Engineer: A glutamate on one helix of our target, a putative quinol monooxygenase from Flavobacterium, sits right beneath the starting nanobody. Both chains are numbered sequentially, without antibody numbering.

Target: MITVTGTFTVKKNKIEEFQTGTLELQNASLNTDKGCIEYKFHQQQDAPENFFVYEIWDEMASLELHGASQHFNKFSKLLEGNLDKELDIRIYNTI

Starting nanobody: EVQLVESGGGVVQPGGSLRLSCAASGSIFSKSLMAWYRQAPGKQRELVALITPKGIRLSADSVKGRFTISRVNAKDTVYLQMNSLRPEDTALYYCYMLDSTDDGDDEYWGQGTLVTVSS

Folding the sequences together gives this model.
């Protein structure tokens, strides 16, 4: 099992668009991606422009298929030109 | 059928740089996830970096800040820029492509290109 975390900061005038877009990606990932165990977006309590995602996958191959998926590519288009800070993705081996 | 051809490996001193290339043929490269893996003697094959069709990049912690994956879809080519090379980067480097089509997921591997970091 692997754990993935992602952080990003969106332009303040895009917060609501990203609230919708992150929920769409979350639901698509949980409902259609093989090996998706957890996929949950969060916003920072006092700075809603800051998003955090927590993901758990059964194996690396499942994460790779997610990265190639239409729903991830749709979300990636939303990121283009709308970030104040670069997307930071980290992968952990589950102990 | 898809063929992946790596190039750019060689022998380099610690602190040096190399640029690996992987040319894909007979494929829908622009819609595929591309990656570089490496395997050192006696070790398991490990992910070095990947890049999604839309250019989202992920690198292993051991190479973050030193290696950069990139792609040029017009050339059906993925690159790995390797800077500040260390002896522990010595490995056989493989190009990987994941082609996720309507009813199937197809994995493709290159033959590998050897990188040796030695004084």
């Amino acid at each position: 099992m692997i754990t993935v975390t992602g952080t990003f900061t969106v332009k303040k005038n895009k917060i609501e668009e990203f609230q919708t877009g992150t929920l769409e990606l979350q639901n698509a990932s949980l409902n259609t991606d093989k090996g998706c165990i957890e996929y949950k977006f969060h916003q920072q309590q006092d700075a809603p422009e800051n998003f955090f995602v927590y993901e758990i996958w059964d194996e690396m191959a499942s994460l790779e298929l997610h990265g190639a998926s239409q729903h991830f590519n749709k979300f990636s288009k939303l990121l283009e030109g709308n970030l104040d800070k670069e997307l930071d993705i980290r992968i952990y081996n589950t102990i | 059928e898809v063929q992946l051809v790596e190039s750019g490996g060689g022998v380099v001193q610690p602190g040096g740089s190399l640029r690996l290339s992987c040319a894909a043929s007979g494929s829908i490269f622009s819609k595929s996830l591309m990656a570089w893996y490496r395997q050192a003697p006696g070790k398991q094959r490990e992910l070095v970096a990947l890049i999604t069709p839309k250019g989202i990049r992920l690198s292993a912690d051991s190479v973050k800040g030193r290696f950069t994956i990139s792609r040029v879809n017009a050339k059906d080519t993925v690159y790995l820029q390797m800077n500040s090379l260390r002896p522990e980067d010595t490995a056989l480097y493989y190009c990987y492509m994941l082609d996720s089509t309507d009813d199937g997921d197809d994995e493709y591997w290159g033959q590998g290109t050897l990188v040796t970091v030695s004084s």

What surrounds that glutamate?

Analyst: It is the target's E64, on a helical surface running from M60 to L79, beside a strand bearing I89 and I91. The binder's Y37 and Y96 hydrogen-bond to it, while CDR2 lies across the target's F72. Every structure and effect on binding here is a computed estimate, not a measurement.

Engineer: The binder's K54, in CDR2, rests against the target's N73, S76 and K77, close to that last residue's positive charge. Does K54->D push predicted affinity up or down?

Analyst: Neither, it seems, so the start remains the incumbent, our best so far. Aspartate hydrogen-bonds to N73 and S76 but no longer reaches K77. The new bonds and relief from repulsion may just offset the lost contact.

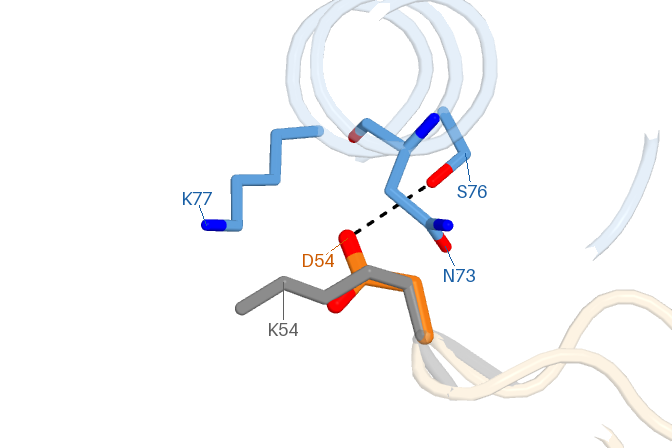
K54->D beside the target's N73, S76 and K77, with the old side chain gray, the new one orange and target residues blue. Here and below, any dashes link polar atoms that lie close in one sampled model; the description keeps to bonds found in a majority of the models.

Engineer: In the binder's CDR3, S100 only grazes the target's L65 and A68. Is S100->V expected to increase affinity?

Analyst: Yes, an increase is expected, and it carries forward. Valine settles against A68, and its methyl groups probably suit that nonpolar spot better than a hydroxyl does.

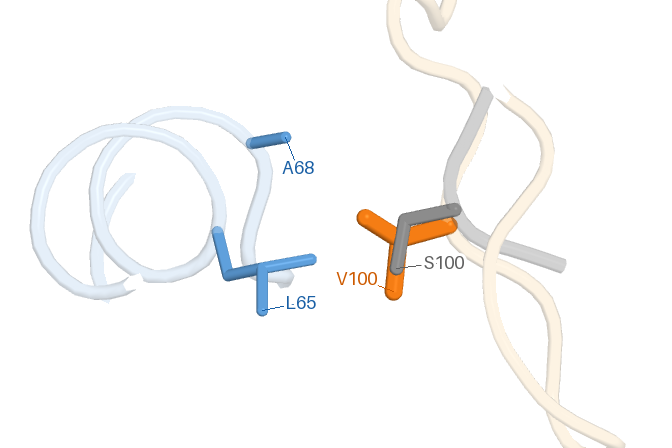
S100->V with the target's L65 and A68.

Engineer: The binder's P53, in CDR2, contacts the target's N73. Is P53->L a gain or a loss for binding?

Analyst: A large predicted loss, so proline stays. The variant has no reliable placement on the target, leaving no contacts to explain it. Leucine may fit this turn poorly.

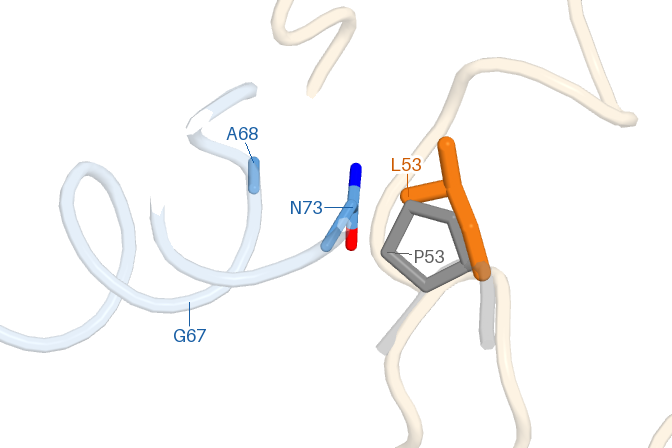
P53->L laid onto the earlier design's pose, near the target's G67, A68 and N73.

Engineer: The binder's K54 still lies along the target's N73, S76 and K77. Should K54->R go into the affinity-maturation round?

Analyst: Yes; it is predicted to boost binding and joins the incumbent. Arginine keeps those contacts and adds a salt bridge to the target's E80. Its longer reach probably brings the charge to a partner that lysine misses.

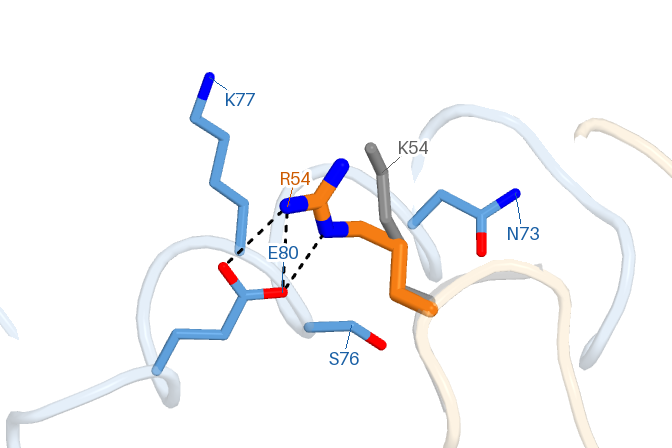
K54->R with the target's N73, S76, K77 and E80.

Engineer: The binder's I56, also in CDR2, sits against the target's F72 and L87. Relative to the incumbent, is the I56->V variant tighter or looser?

Analyst: Neither; modelled affinity is about the same, and isoleucine stays. Valine reaches the same hydrophobic partners, so the extra carbon seems dispensable.

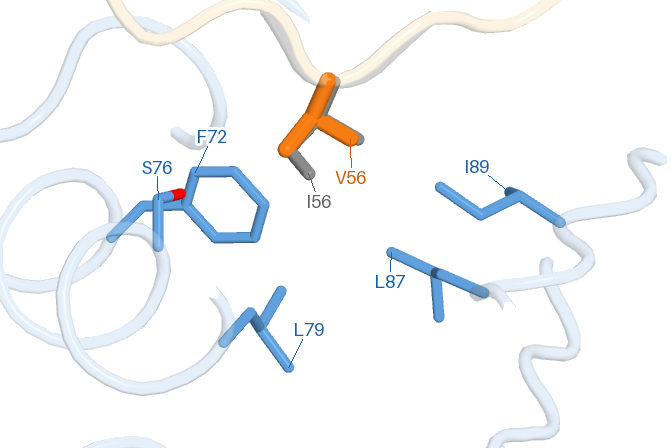
I56->V among the target's F72, S76, L79, L87 and I89.

Engineer: The binder's R54 runs past the target's N73, S76 and K77 to pair with E80. R54->Q: keep or toss?

Analyst: Toss; predicted binding worsens. Glutamine still touches N73, S76 and K77 but loses the salt bridge, which suggests that arginine's advantage comes from E80.

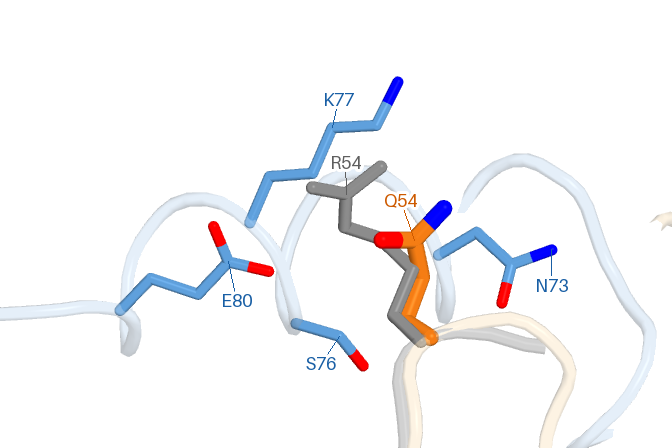
R54->Q with the target's N73, S76, K77 and E80.

Engineer: The binder's L33, in CDR1, covers the target's E64, G67 and A68, and R54 has its bridge to E80. Do L33->V and R54->N together move affinity up or down?

Analyst: Far down in the prediction, so neither is kept. Valine retains G67 and A68 but loses E64. Asparagine hydrogen-bonds to the target's N73 and S76 but gives up K77 and E80. The binder's E107 also comes near the like-charged E64. Any of these could hurt, and the paired mutations cannot be separated.

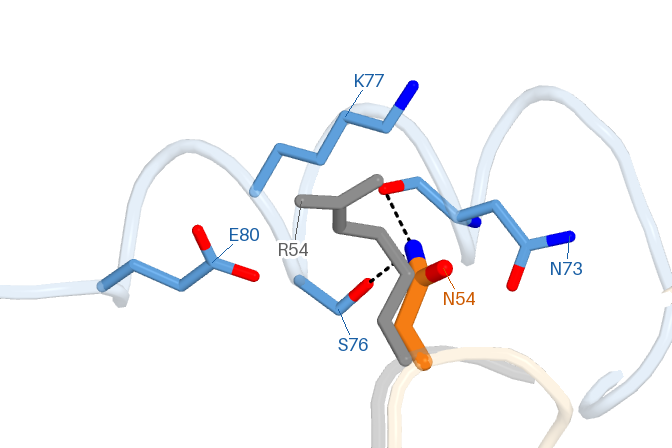
R54->N with the target's N73, S76, K77 and E80.

Engineer: The binder's I56 leans on the target's F72 and L87. Is I56->K expected to raise affinity?

Analyst: No; a steep decrease is expected, and it is dropped. No dependable complex emerges. Since valine is tolerated here, the likely trouble is putting a charge against a hydrophobic patch.

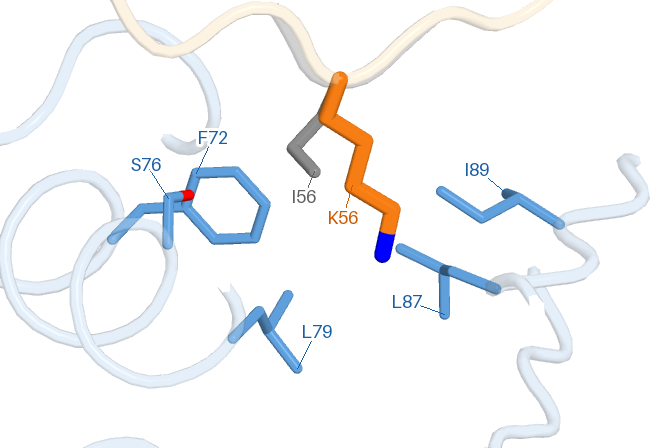
I56->K laid onto the earlier design's pose, among the target's F72, S76, L79, L87 and I89.

Engineer: The binder's T52 touches the target's G67 and F72, P53 touches N73, R54 pairs with E80, and Y96 now only brushes E64. Is combining T52->I, P53->I, R54->P and Y96->R a gain or a loss?

Analyst: Seemingly a heavy loss, and the incumbent stands. The predicted docking is too uncertain to read. Rewriting consecutive CDR2 residues could distort the loop, and proline cannot form the E80 bridge, but no single mutation can be blamed.

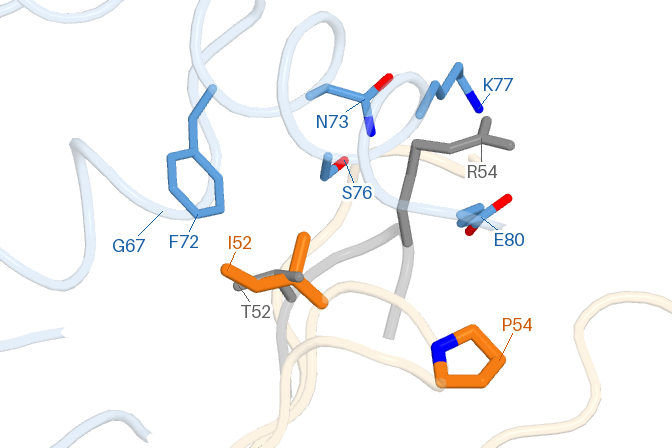
T52->I and R54->P with the target's G67, F72, N73, S76, K77 and E80.

Engineer: The binder's L33 spans the target's E64, G67 and A68. Does L33->P belong in the maturation round?

Analyst: No; it is predicted to undermine binding severely. Proline keeps only A68, the binder's P53 leaves the target's N73, and the binder's E107 again approaches E64. Leucine's reach probably matters, and proline may also strain the backbone.

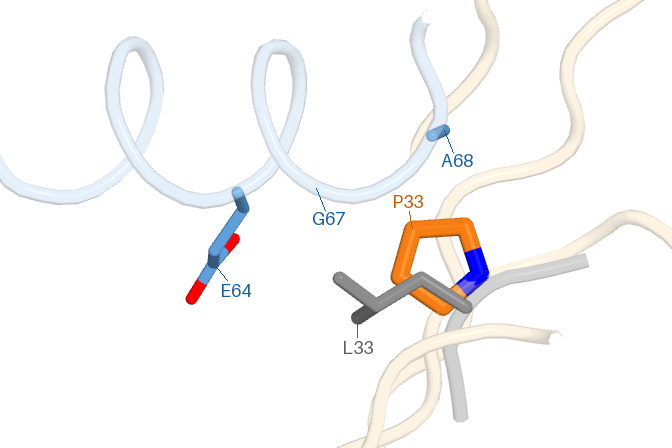
L33->P with the target's E64, G67 and A68.

Engineer: The binder's R54 bridges to the target's E80, while its neighbour R57 hardly reaches the target's I89. Is a variant with R54->E and R57->K tighter or looser?

Analyst: Looser, as modelled, so both arginines stay. Glutamate keeps the contacts with N73, S76 and K77 but cannot pair with E80, and lysine remains marginal at I89. The lost bridge is the likelier cause, given the glutamine result, though this variant does not isolate it.

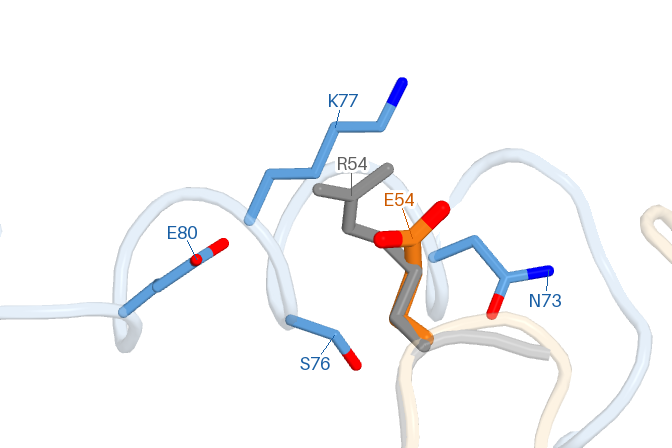
R54->E with the target's N73, S76, K77 and E80.

Engineer: The binder's T52 sits against the target's G67 and F72. T52->W: keep or toss?

Analyst: Toss; computed binding worsens sharply. Tryptophan touches the target's L63, E64 and G67 and hydrogen-bonds to the E64 backbone, but leaves F72. Meanwhile the binder's L33 loses G67 and its P53 loses N73. The big ring seems to win contacts by displacing its neighbours.

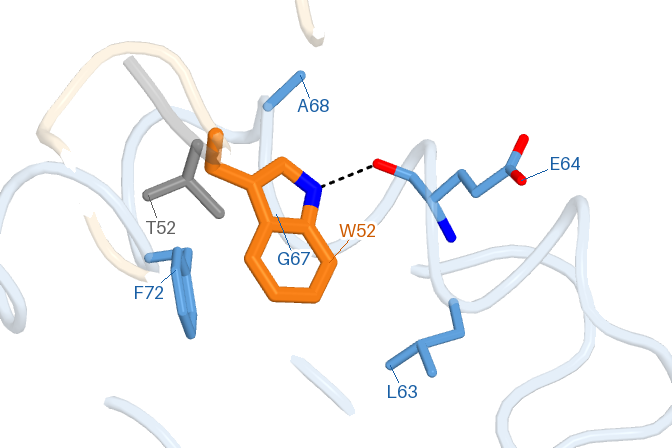
T52->W with the target's L63, E64, G67, A68 and F72.

Engineer: The binder's T52 meets the target's G67 and F72, I56 meets F72 and L87, Y96 skims E64, and D105 in CDR3 touches L65. Do T52->A, I56->V, Y96->K and D105->P send affinity up or down?

Analyst: Up, by prediction, and all four enter the incumbent. Alanine keeps F72, valine keeps F72 and L87, proline keeps L65, and lysine forms a salt bridge with E64. That bridge is a plausible contributor, but the gain belongs to the set. Only the valine has been tried alone, and it made little difference.

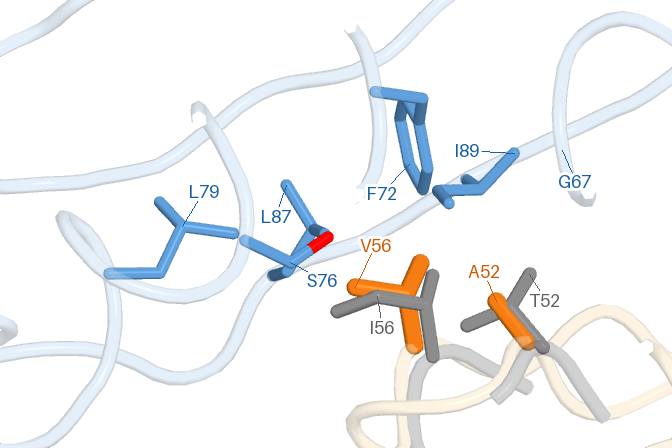
I56->V and T52->A with the target's G67, F72, S76, L79, L87 and I89.

Engineer: The binder's K96 now pairs with the target's E64, and L98 in CDR3 lies against E64 and L65. Are K96->H and L98->R together expected to increase affinity?

Analyst: Yes, an increase is expected, and both carry forward. Histidine scarcely meets E64, while arginine takes over the salt bridge and lies along the target's A61, E64 and L65. Elsewhere, the binder's P53 replaces its L33 against the target's A68, and P105 leaves L65. Position 98 may be the better place for the charge, offering both pairing and packing.

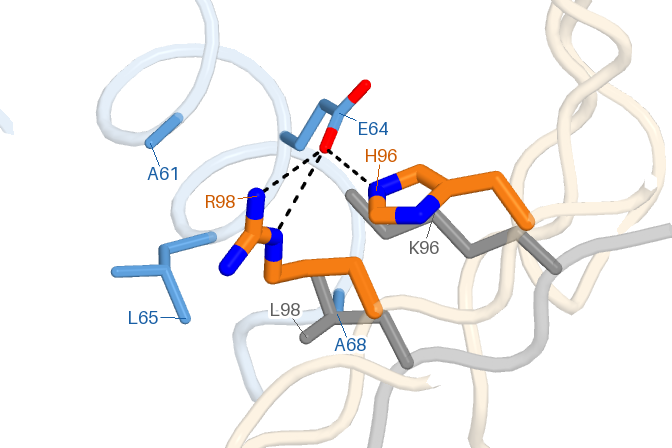
L98->R and K96->H with the target's A61, E64, L65 and A68.

Engineer: The binder's R98 holds that bridge to the target's E64 and touches A61 and L65. Is R98->L a gain or a loss?

Analyst: A large computed loss, so arginine stays. Leucine still touches E64 and L65, and the neighbouring contacts revert, but A61 and the bridge are gone. With histidine at 96, neither position supplies a salt bridge. This isolates arginine's contribution and suggests that E64 favors a positive partner.

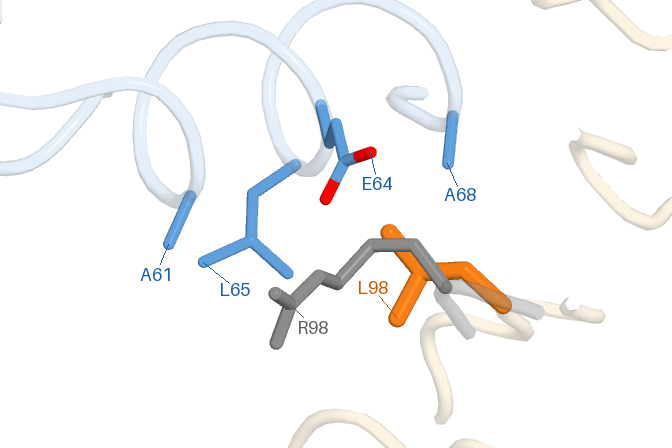
R98->L with the target's A61, E64, L65 and A68.

Engineer: The binder's K31, in CDR1, just brushes the target's A68, and P53 rests on it. Should K31->V and P53->Q go into the maturation round?

Analyst: Optional; predicted binding is about the same, and the incumbent stays. Valine makes no lasting contact and glutamine only grazes the target's N73. The binder's L33 regains A68 and its V100 picks up L65, perhaps compensating. Proline is apparently replaceable in this setting, despite the earlier leucine result.

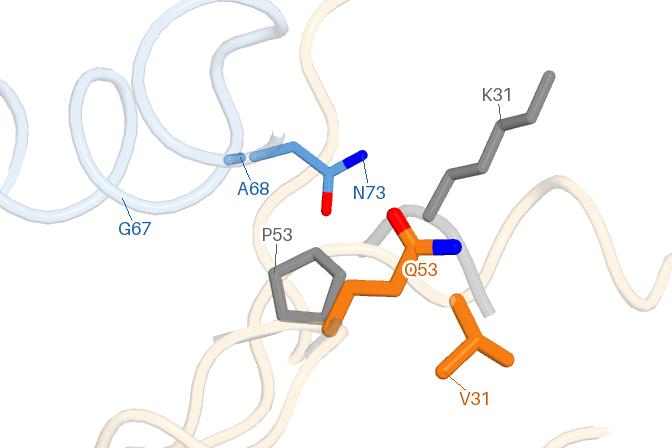
P53->Q and K31->V with the target's G67, A68 and N73.

Engineer: The binder's D106, in CDR3, touches the target's L65. Is the D106->Y variant tighter or looser?

Analyst: Neither; expected affinity roughly matches the incumbent, which keeps its aspartate. Tyrosine finds no stable contact with the target, so the original one probably contributes little.

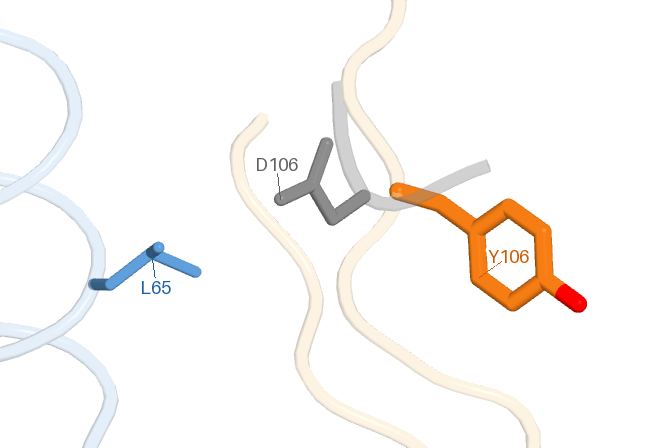
D106->Y with the target's L65.

Engineer: Which design comes out best overall?

Analyst: The incumbent, carrying T52->A, K54->R, I56->V, Y96->H, L98->R, S100->V and D105->P. It is predicted to bind far better than the start, with a confidently modelled interface.

Final nanobody: EVQLVESGGGVVQPGGSLRLSCAASGSIFSKSLMAWYRQAPGKQRELVALIAPRGVRLSADSVKGRFTISRVNAKDTVYLQMNSLRPEDTALYYCHMRDVTDDGPDEYWGQGTLVTVSS

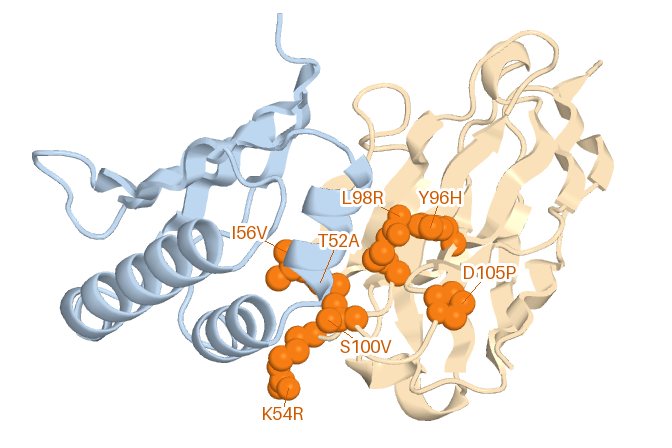
The whole final complex, with the target pale blue, the binder pale orange and side chains that differ from the start as orange spheres.

Engineer: What does this target want from a binder?

Analyst: The predictions favor arginine at binder position 98 for the target's E64, and at 54 for its E80. Between those salt bridges they favor modest nonpolar side chains: leucine at 33 over E64 and G67, valine at 100 against A68, and valine or isoleucine at 56 against F72 and L87. A small residue, alanine or threonine, suits 52.

The binder's Y37 hydrogen-bonds to the target's E64, L47 covers M60, L58 covers I89 and I91, and the binder's K64 bonds to the I89 backbone. These contacts persist, but no variant tests them.

The predictions disfavor giving up either salt bridge, a charge at 56, a bulky ring at 52, proline at 33 and leucine at 53.